Mutating a minibinder against a Sphingomonadales methyltransferase domain-containing protein

Target sequence: MAQDSAWVAVSEFVRNPGMVGSAVPASARMVRRMLAPLDWQRISILVEYGPGTGRFTFEALERMRRDAVLLAIETGERFVKTLRQRCDDRRLIVVQGTAQDVNRHLAEHGLGEADCILTGLPFSTLEPGDAEAIMRETVRAMSPCGTLAAYQMRTAIRPLLRRHFASLRESYEWRNIPPCHLYWATGKRQ

Starting binder sequence: MEKLNEDAVVKLYAEKFKLPENAVRKVYRMVKKEFNLKTAKEVHIYLSAMVFLGIFPKFVKEQE

Predicted complex (target, then binder):
């Protein structure tokens, strides 16, 4: 009875995982693999969607130039407060908001186009209209030479990336819980 | 160069949760059989689901 219920729950989660916050932080290896290929000397403006506890955020700050800016967009009020309290780095701007509003947030802080946008937003769990809207706003926010760097449990983002970018590099990081697909998309169309 | 196989997955979970490898391997094999999984990648995904559901350490401790 209890074991059958557990196995049903496991099967259901695998089919439709939904975001369950902070069960396991991203591994140091996955963070390094996402960030290492980025051209840190060319990044003046980095945007991060959903920094959570700052696993990618603080590692990105370690790699960023002194004159670069990281705009972190987070929906969770608790995460926003925690990040602001834990970090005095003047390059970090934490805003409470949604990825759909990235262009408004950039404008409000006097920032131009993003040279990199980093995200772990689970595109497979978004309504199709929301996923498309976020992708359109993301592409509009990016400089022509910018990179969209994404880590995902699933591959639902792949057709969106192919449609909006001329080049897509993909890798698989199994040394993480959960294992993740890694994407680096460049050459934004339009 | 470490390959994605049963040993690699077992070590990853055992180290992360500070659990005995032999007990973790029993859960690995239990999950593989229960869901008729063919590859270490598939089992890894299912074990990660058990972690998110908060039941992974409990199942491992039952195998000690």
């Amino acid at each position: 009875m209890a074991q059958d219920s557990a196995w049903v729950a496991v099967s259901e989660f695998v089919r439709n995982p939904g975001m369950v916050g902070s069960a396991v932080p991203a591994s140091a290896r996955m963070v390094r693999r996402m960030l290492a290929p980025l051209d840190w000397q060319r990044i003046s403006i980095l945007v991060e969607y959903g920094p959570g506890t700052g696993r990618f955020t603080f590692e990105a700050l370690e790699r960023m130039r002194r004159d670069a800016v990281l705009l972190a967009i987070e929906t969770g009020e608790r995460f926003v407060k925690t990040l602001r309290q834990r970090c005095d780095d003047r390059r970090l701007i934490v805003v409470q908001g949604t990825a759909q509003d990235v262009n408004r947030h950039l404008a409000e802080h006097g920032l131009g186009e993003a040279d990199c946008i980093l995200t772990g937003l689970p595109f497979s769990t978004l309504e199709p209209g929301d996923a498309e809207a976020i992708m359109r706003e993301t592409v509009r926010a990016m400089s022509p030479c910018g990179t969209l760097a994404a880590y995902q449990m699933r591959t639902a983002i792949r057709p969106l990336l192919r449609r909006h970018f001329a080049s897509l590099r993909e890798s698989y990081e199994w040394r993480n819980i959960p294992p993740c697909h890694l994407y680096w998309a460049t050459g934004k169309r339009q | 160069m470490e390959k994605l196989n049963e040993d690699a997955v077992v070590k990853l979970y055992a180290e992360k949760f500070k659990l005995p490898e032999n007990a973790v391997r029993k859960v690995y094999r239990m999950v593989k059989k229960e869901f008729n999984l063919k590859t270490a990648k598939e089992v890894h995904i299912y074990l990660s689901a058990m972690v998110f559901l908060g039941i992974f350490p409990k199942f491992v401790k039952e195998q000690e």

No experiment stands behind these structures or binding outcomes; all were computed.

Trial 1. Leucine was put in place of the binder's Phe52, a helix 3 residue that lay against the target's Phe13 and Pro178. The predicted affinity conferred by this mutation roughly equalled that of the starting design, which remained the baseline. Leucine reached the same target residues, suggesting that this nonpolar patch did not require an aromatic partner.

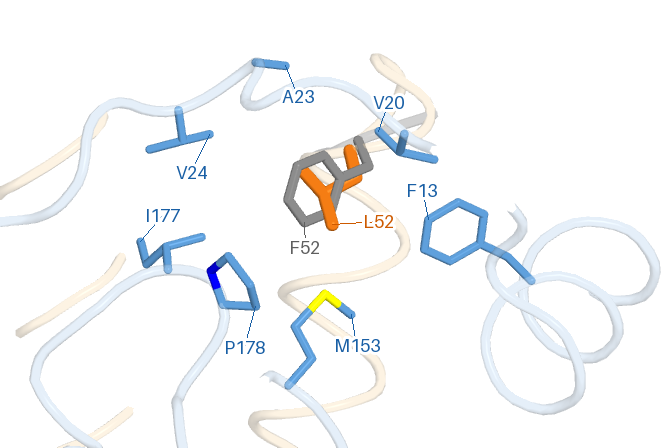
Leucine in place of Phe52 near the target's Phe13 and Pro178, with the old side chain gray, the new one orange and target residues blue. Here and below, any dashes link polar atoms that lie close in one sampled model; only those that persist from model to model count as bonds in the text.

Trial 2. The binder received phenylalanine in place of both Lys3 and Leu53, alanine in place of Leu12, and threonine in place of Val31. Lys3 had grazed the target's Trp174, Leu12 had met Arg175 and Ile177, Val31 had touched Trp7, and Leu53 had rested on Ala9, Val10 and Phe13. The predicted verdict was greatly reduced binding, and the set was discarded. No reliable bound arrangement emerged, so the loss could not be traced to any one mutation.

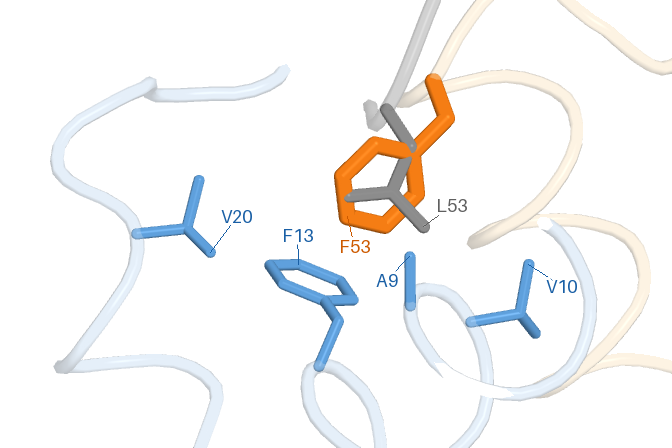
Phenylalanine in place of Leu53, with the target's Ala9, Val10, Phe13 and Val20.

Trial 3. Phenylalanine in place of Leu53 was tried alone, at the helix 3 position facing the target's Ala9, Val10 and Phe13. With it in place, predicted binding fell sharply, and the baseline stood. Again the binder could not be placed with confidence. A rigid ring was probably too bulky against this target helix, and this mutation could by itself account for the previous result.

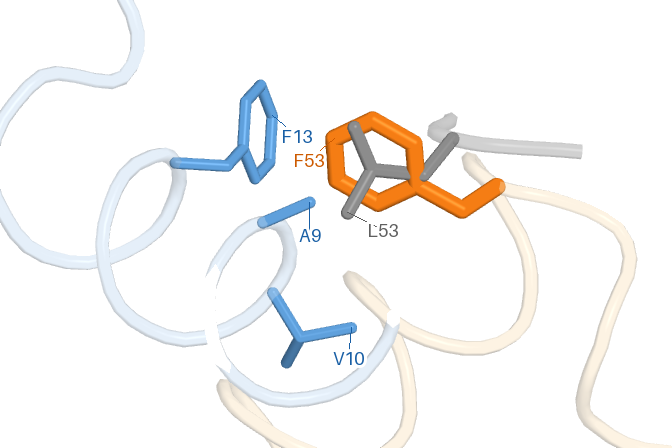
Phenylalanine in place of Leu53, beside the target's Ala9, Val10 and Phe13.

Trial 4. The binder took leucine in place of Lys16, arginine in place of Glu34, aspartate in place of Tyr46, and valine in place of Phe52. In that order, the old residues had touched the target's Ile177; Trp7; Val10 and Val14; and Phe13 and Pro178. The set's predicted affinity trailed that of the baseline, so it was dropped. Leu16 and Arg34 kept the same partners, but Asp46 lost Val14 and Val52 lost Pro178. Shorter side chains, and a charge beside nonpolar Val10, plausibly hurt, though neither effect was isolated.

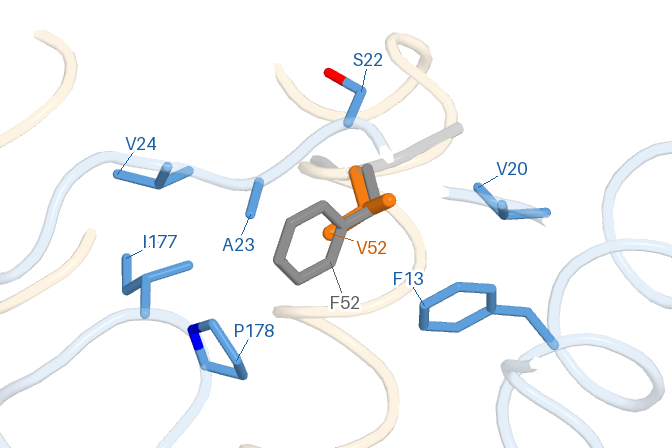
Valine in place of Phe52, with target residues including Phe13 and Pro178.

Trial 5. This trial put leucine in place of both Met30 and Ala49, tryptophan in place of Phe35, and proline in place of Phe52. The binder's Met30 and Phe35 had flanked the target's Trp7, with Phe35 also reaching Val10 and Ser11. Ala49 and Phe52 had met Phe13, and Phe52 also Pro178. The computed verdict was far weaker binding, and nothing was kept. The model gave no dependable complex. Proline may have disrupted helix 3, or the larger residues may have crowded the target.

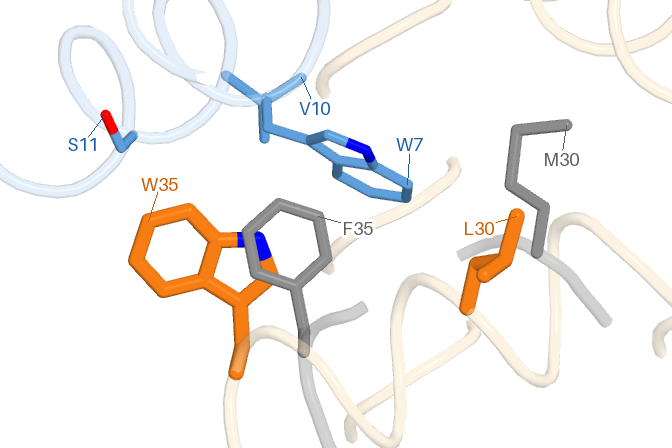
Tryptophan in place of Phe35 and leucine in place of Met30, with the target's Trp7, Val10 and Ser11.

Trial 6. Glycine went in place of Ala8, in the binder's helix 1, whose methyl group had touched the target's Trp174. With glycine in place, predicted binding rose, and this design became the baseline. Gly8 only brushed Trp174, while the binder's Leu12 now reached it. Glycine usually destabilizes a helix, but removing the methyl may have let the large indole ring settle more comfortably.

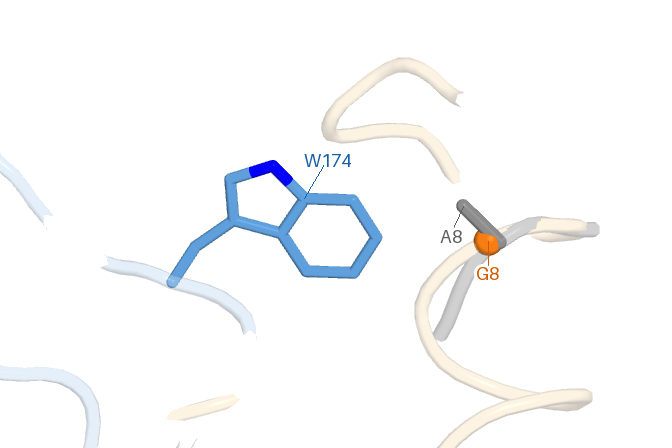
Glycine in place of Ala8, beside the target's Trp174.

Trial 7. Leucine was tried in place of Lys41, a helix 3 residue of the binder lying against the target's Tyr172. The predicted affinity exceeded that of the baseline, and Leu41 was carried forward with Gly8. Leucine kept Tyr172 and added Pro179, although the binder's Leu12 slipped off Trp174. An uncharged, branched side chain probably suited these rings better than lysine did.

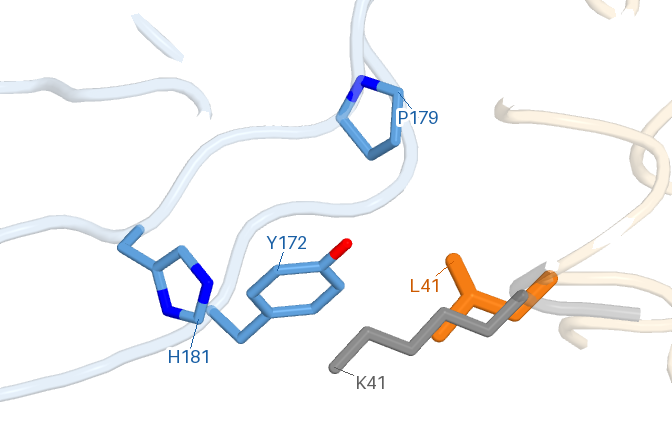
Leucine in place of Lys41, with the target's Tyr172, Pro179 and His181.

Trial 8. Histidine replaced the binder's Tyr13, which had reached from helix 1 to the target's Ile177. The predicted verdict was much weaker binding, so tyrosine stayed. Histidine still touched Ile177, while a backbone hydrogen bond between the binder's Glu2 and the target's Arg175 disappeared. These contacts hardly explained so large a loss; the smaller, more polar ring may have supported the binder's own fold less well.

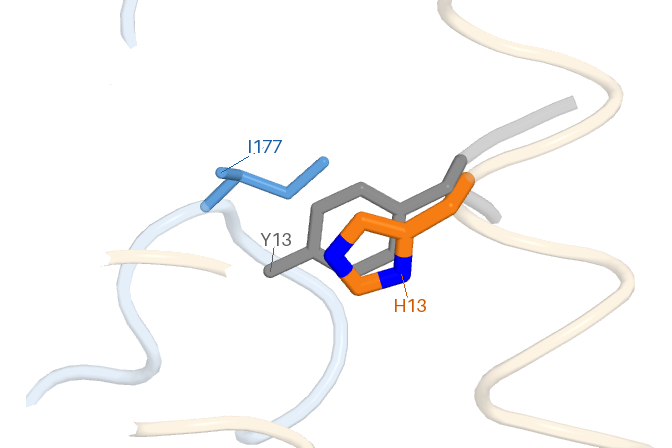
Histidine in place of Tyr13, beside the target's Ile177.

Trial 9. The binder received lysine in place of both Glu34 and Leu41, and methionine in place of both Ser48 and Phe52. Glu34 had touched the target's Trp7, Leu41 had met Tyr172 and Pro179, Ser48 had met Pro178, and Phe52 had covered Phe13, Val20 and Pro178. With these in place, predicted binding fell, and the baseline was retained. Met48 spread across Phe13, Met153 and Ile177 through Pro179, and Met52 added Ile177. However, Lys41 lost Pro179, and the binder's His44 lost its hydrogen bond to the backbone of the target's Asn176. Undoing the previous gain at position 41 probably contributed, and Met48 may have nudged the target's loop.

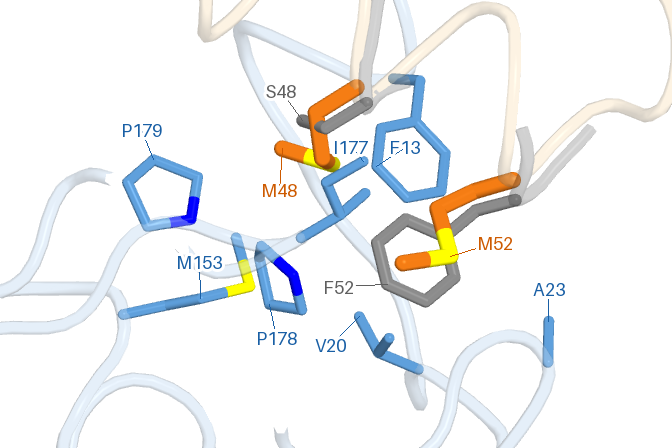
Methionine in place of Phe52 and Ser48, with target residues including Phe13, Met153, Ile177 and Pro178.

Trial 10. Tryptophan went in place of both Glu34 and Ala49, and isoleucine in place of both Tyr46 and Ser48. The binder's Glu34 had faced the target's Trp7, Ala49 had faced Phe13, Tyr46 had covered Val10 and Val14, and Ser48 had touched Pro178. The predicted affinity trailed far behind the baseline's, and the set was dropped. No trustworthy binding position was found. Tryptophan where only a methyl had sat was one plausible, unproven source of crowding.

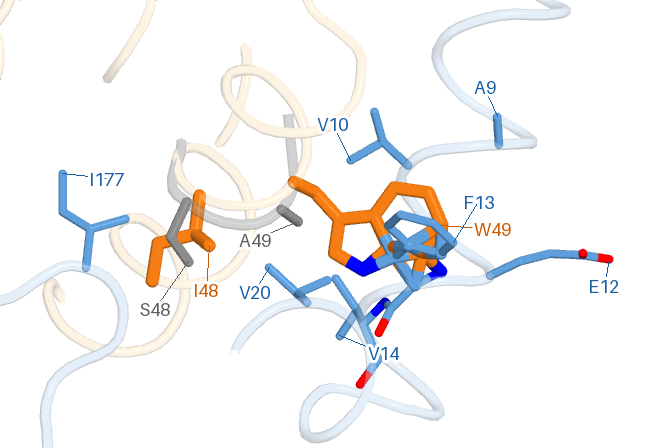
Tryptophan in place of Ala49 and isoleucine in place of Ser48, with target residues including Val10, Phe13 and Ile177.

Trial 11. The mutations were glycine in place of Met1, threonine in place of Val24, methionine in place of Phe52, and alanine in place of Glu62. The binder's Met1 had skimmed the target's Arg175 and Phe52 had met Phe13, Val20 and Pro178, while Val24 and Glu62 had no lasting target partners. The predicted verdict was improved binding, and all four entered the baseline. Met52 lay against Phe13, Met153 and Pro178, and its backbone hydrogen-bonded to that of the target's Ser22. Gly1 grazed Trp174, Thr24 and Ala62 stayed clear of the target, and Leu41 lost Pro179. Flexible methionine may have let the backbones approach, but it was never tested alone and had also appeared in the weaker design of trial 9.

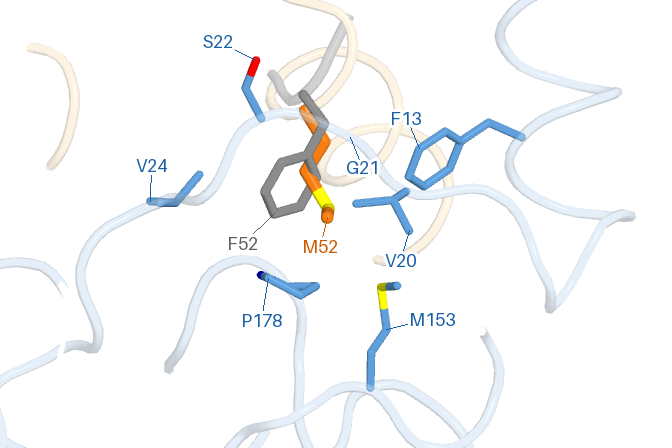
Methionine in place of Phe52, with target residues including Phe13, Ser22, Met153 and Pro178.

Trial 12. Phenylalanine was put in place of the binder's Met50, which lay against the target's Trp7 and Val10. With the ring in place, predicted binding fell, so methionine was kept. The partners were unchanged and offered no explanation, though a rigid ring may have fitted the space less well than a flexible chain.

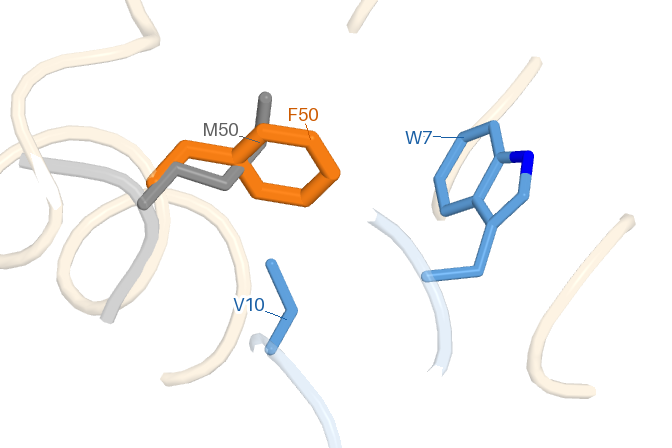
Phenylalanine in place of Met50, with the target's Trp7 and Val10.

Trial 13. Aspartate went in place of Glu34, which sat in the binder's helix 2 against the target's Trp7. The predicted affinity about equalled the baseline's, and the mutation was not adopted. Asp34 still touched Trp7 and formed hydrogen bonds to it and to Gln3, while the binder's Met52 gained a backbone bond to the target's Gly21. Such bonds may have added little because they merely replaced bonds to water.

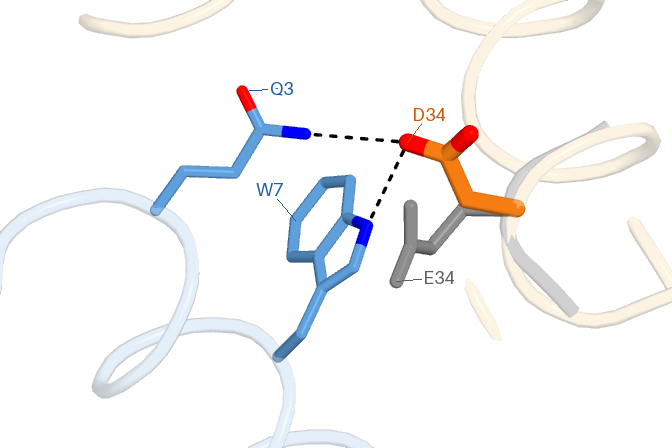
Aspartate in place of Glu34, with the target's Gln3 and Trp7.

Trial 14. Glutamine was tried in place of the binder's Leu12, which spanned the target's Trp174, Arg175 and Ile177. The computed verdict was reduced binding, and leucine stayed. Gln12 kept Arg175 and Ile177 and hydrogen-bonded to the backbone of Asn176, but lost Trp174. The new bond apparently did not repay the cost of setting a polar amide on this largely nonpolar surface.

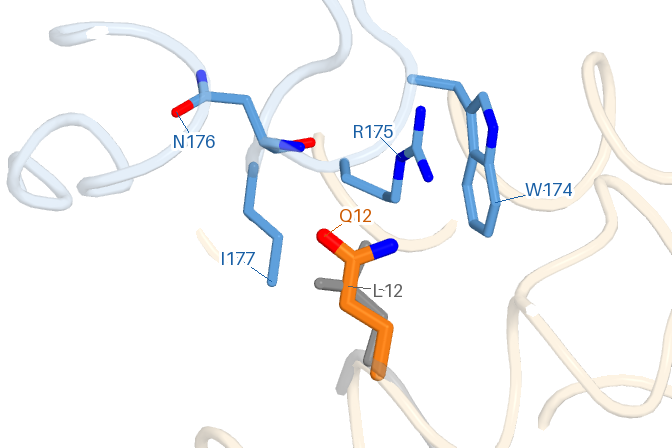
Glutamine in place of Leu12, with the target's Trp174, Arg175, Asn176 and Ile177.

Trial 15. Isoleucine replaced the binder's Lys16, which touched the target's Ile177 and lay near the similarly charged Arg55. With isoleucine in place, predicted binding stayed about level, and the baseline was unchanged. Ile16 kept Ile177 and removed the charge, but the binder's Leu12 lost Ile177. Either the repulsion was minor or the effects cancelled.

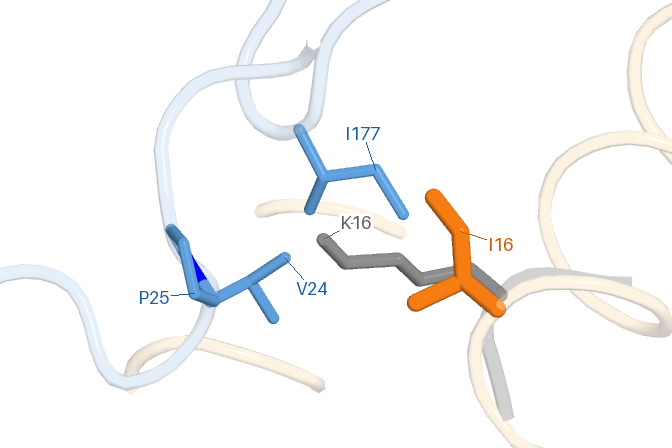
Isoleucine in place of Lys16, with the target's Val24, Pro25 and Ile177.

Trial 16. The binder took methionine in place of Leu12, aspartate in place of Ala49, valine in place of Ile55, and glycine in place of Ala62. Leu12 had met the target's Trp174, Arg175 and Ile177, Ala49 had met Phe13, Ile55 had brushed Ala6 and Val10, and Ala62 had no steady partner. The predicted affinity fell far short of the baseline's, and the set was discarded. Met12 lost Ile177, residues 49, 55 and 62 held no stable target contact, and the binder's Ile45 lost Val14. A charge facing Phe13 was a likely cause, though it was not isolated.

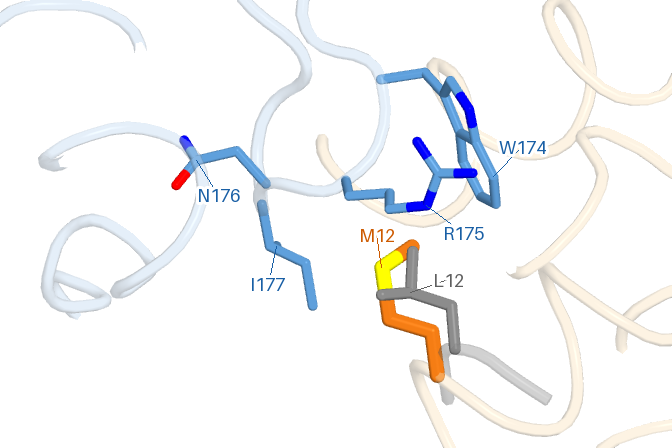
Methionine in place of Leu12, with the target's Trp174, Arg175, Asn176 and Ile177.

The best design came from trial 11 and carried the new residues Gly1, Gly8, Thr24, Leu41, Met52 and Ala62. Its interface was modelled with confidence, and it was predicted to bind far better than the starting design.

Final binder sequence: GEKLNEDGVVKLYAEKFKLPENATRKVYRMVKKEFNLKTALEVHIYLSAMVMLGIFPKFVKAQE

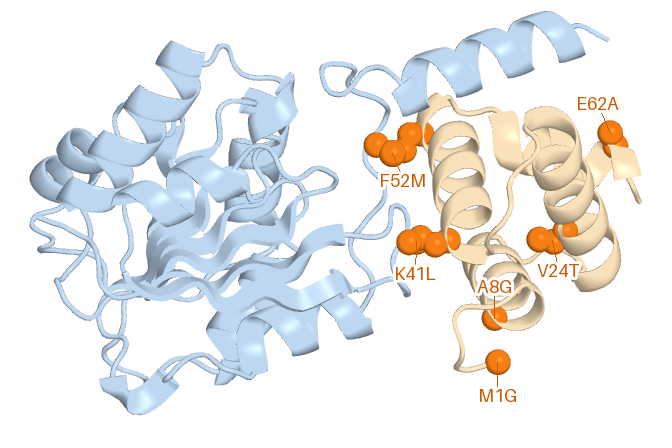
The whole final complex, with the target pale blue, the binder pale orange and side chains differing from the start as orange spheres.

The predictions favored close nonpolar fit against two parts of the target. Its helix bearing Trp7, Val10, Phe13 and Val14 was held by the binder's Phe35, Tyr46, Ala49, Met50 and Leu53, among others. Leucine at 53 and methionine at 50 were preferred to phenylalanine. Every set that enlarged or charged Ala49 fared far worse, although that position was never varied alone.

Along the target's stretch from Tyr172 to Pro179, the predictions favored glycine at binder position 8, leucine at 12 and 41, and tyrosine at 13, with His44 hydrogen-bonding to the target backbone. Position 52 bridged the two regions and accommodated phenylalanine, leucine or methionine, while positions 16 and 34 tolerated some change. The predictions argued against extra bulk at snug positions and polar groups on nonpolar patches, and added hydrogen bonds were no guarantee of tighter computed binding.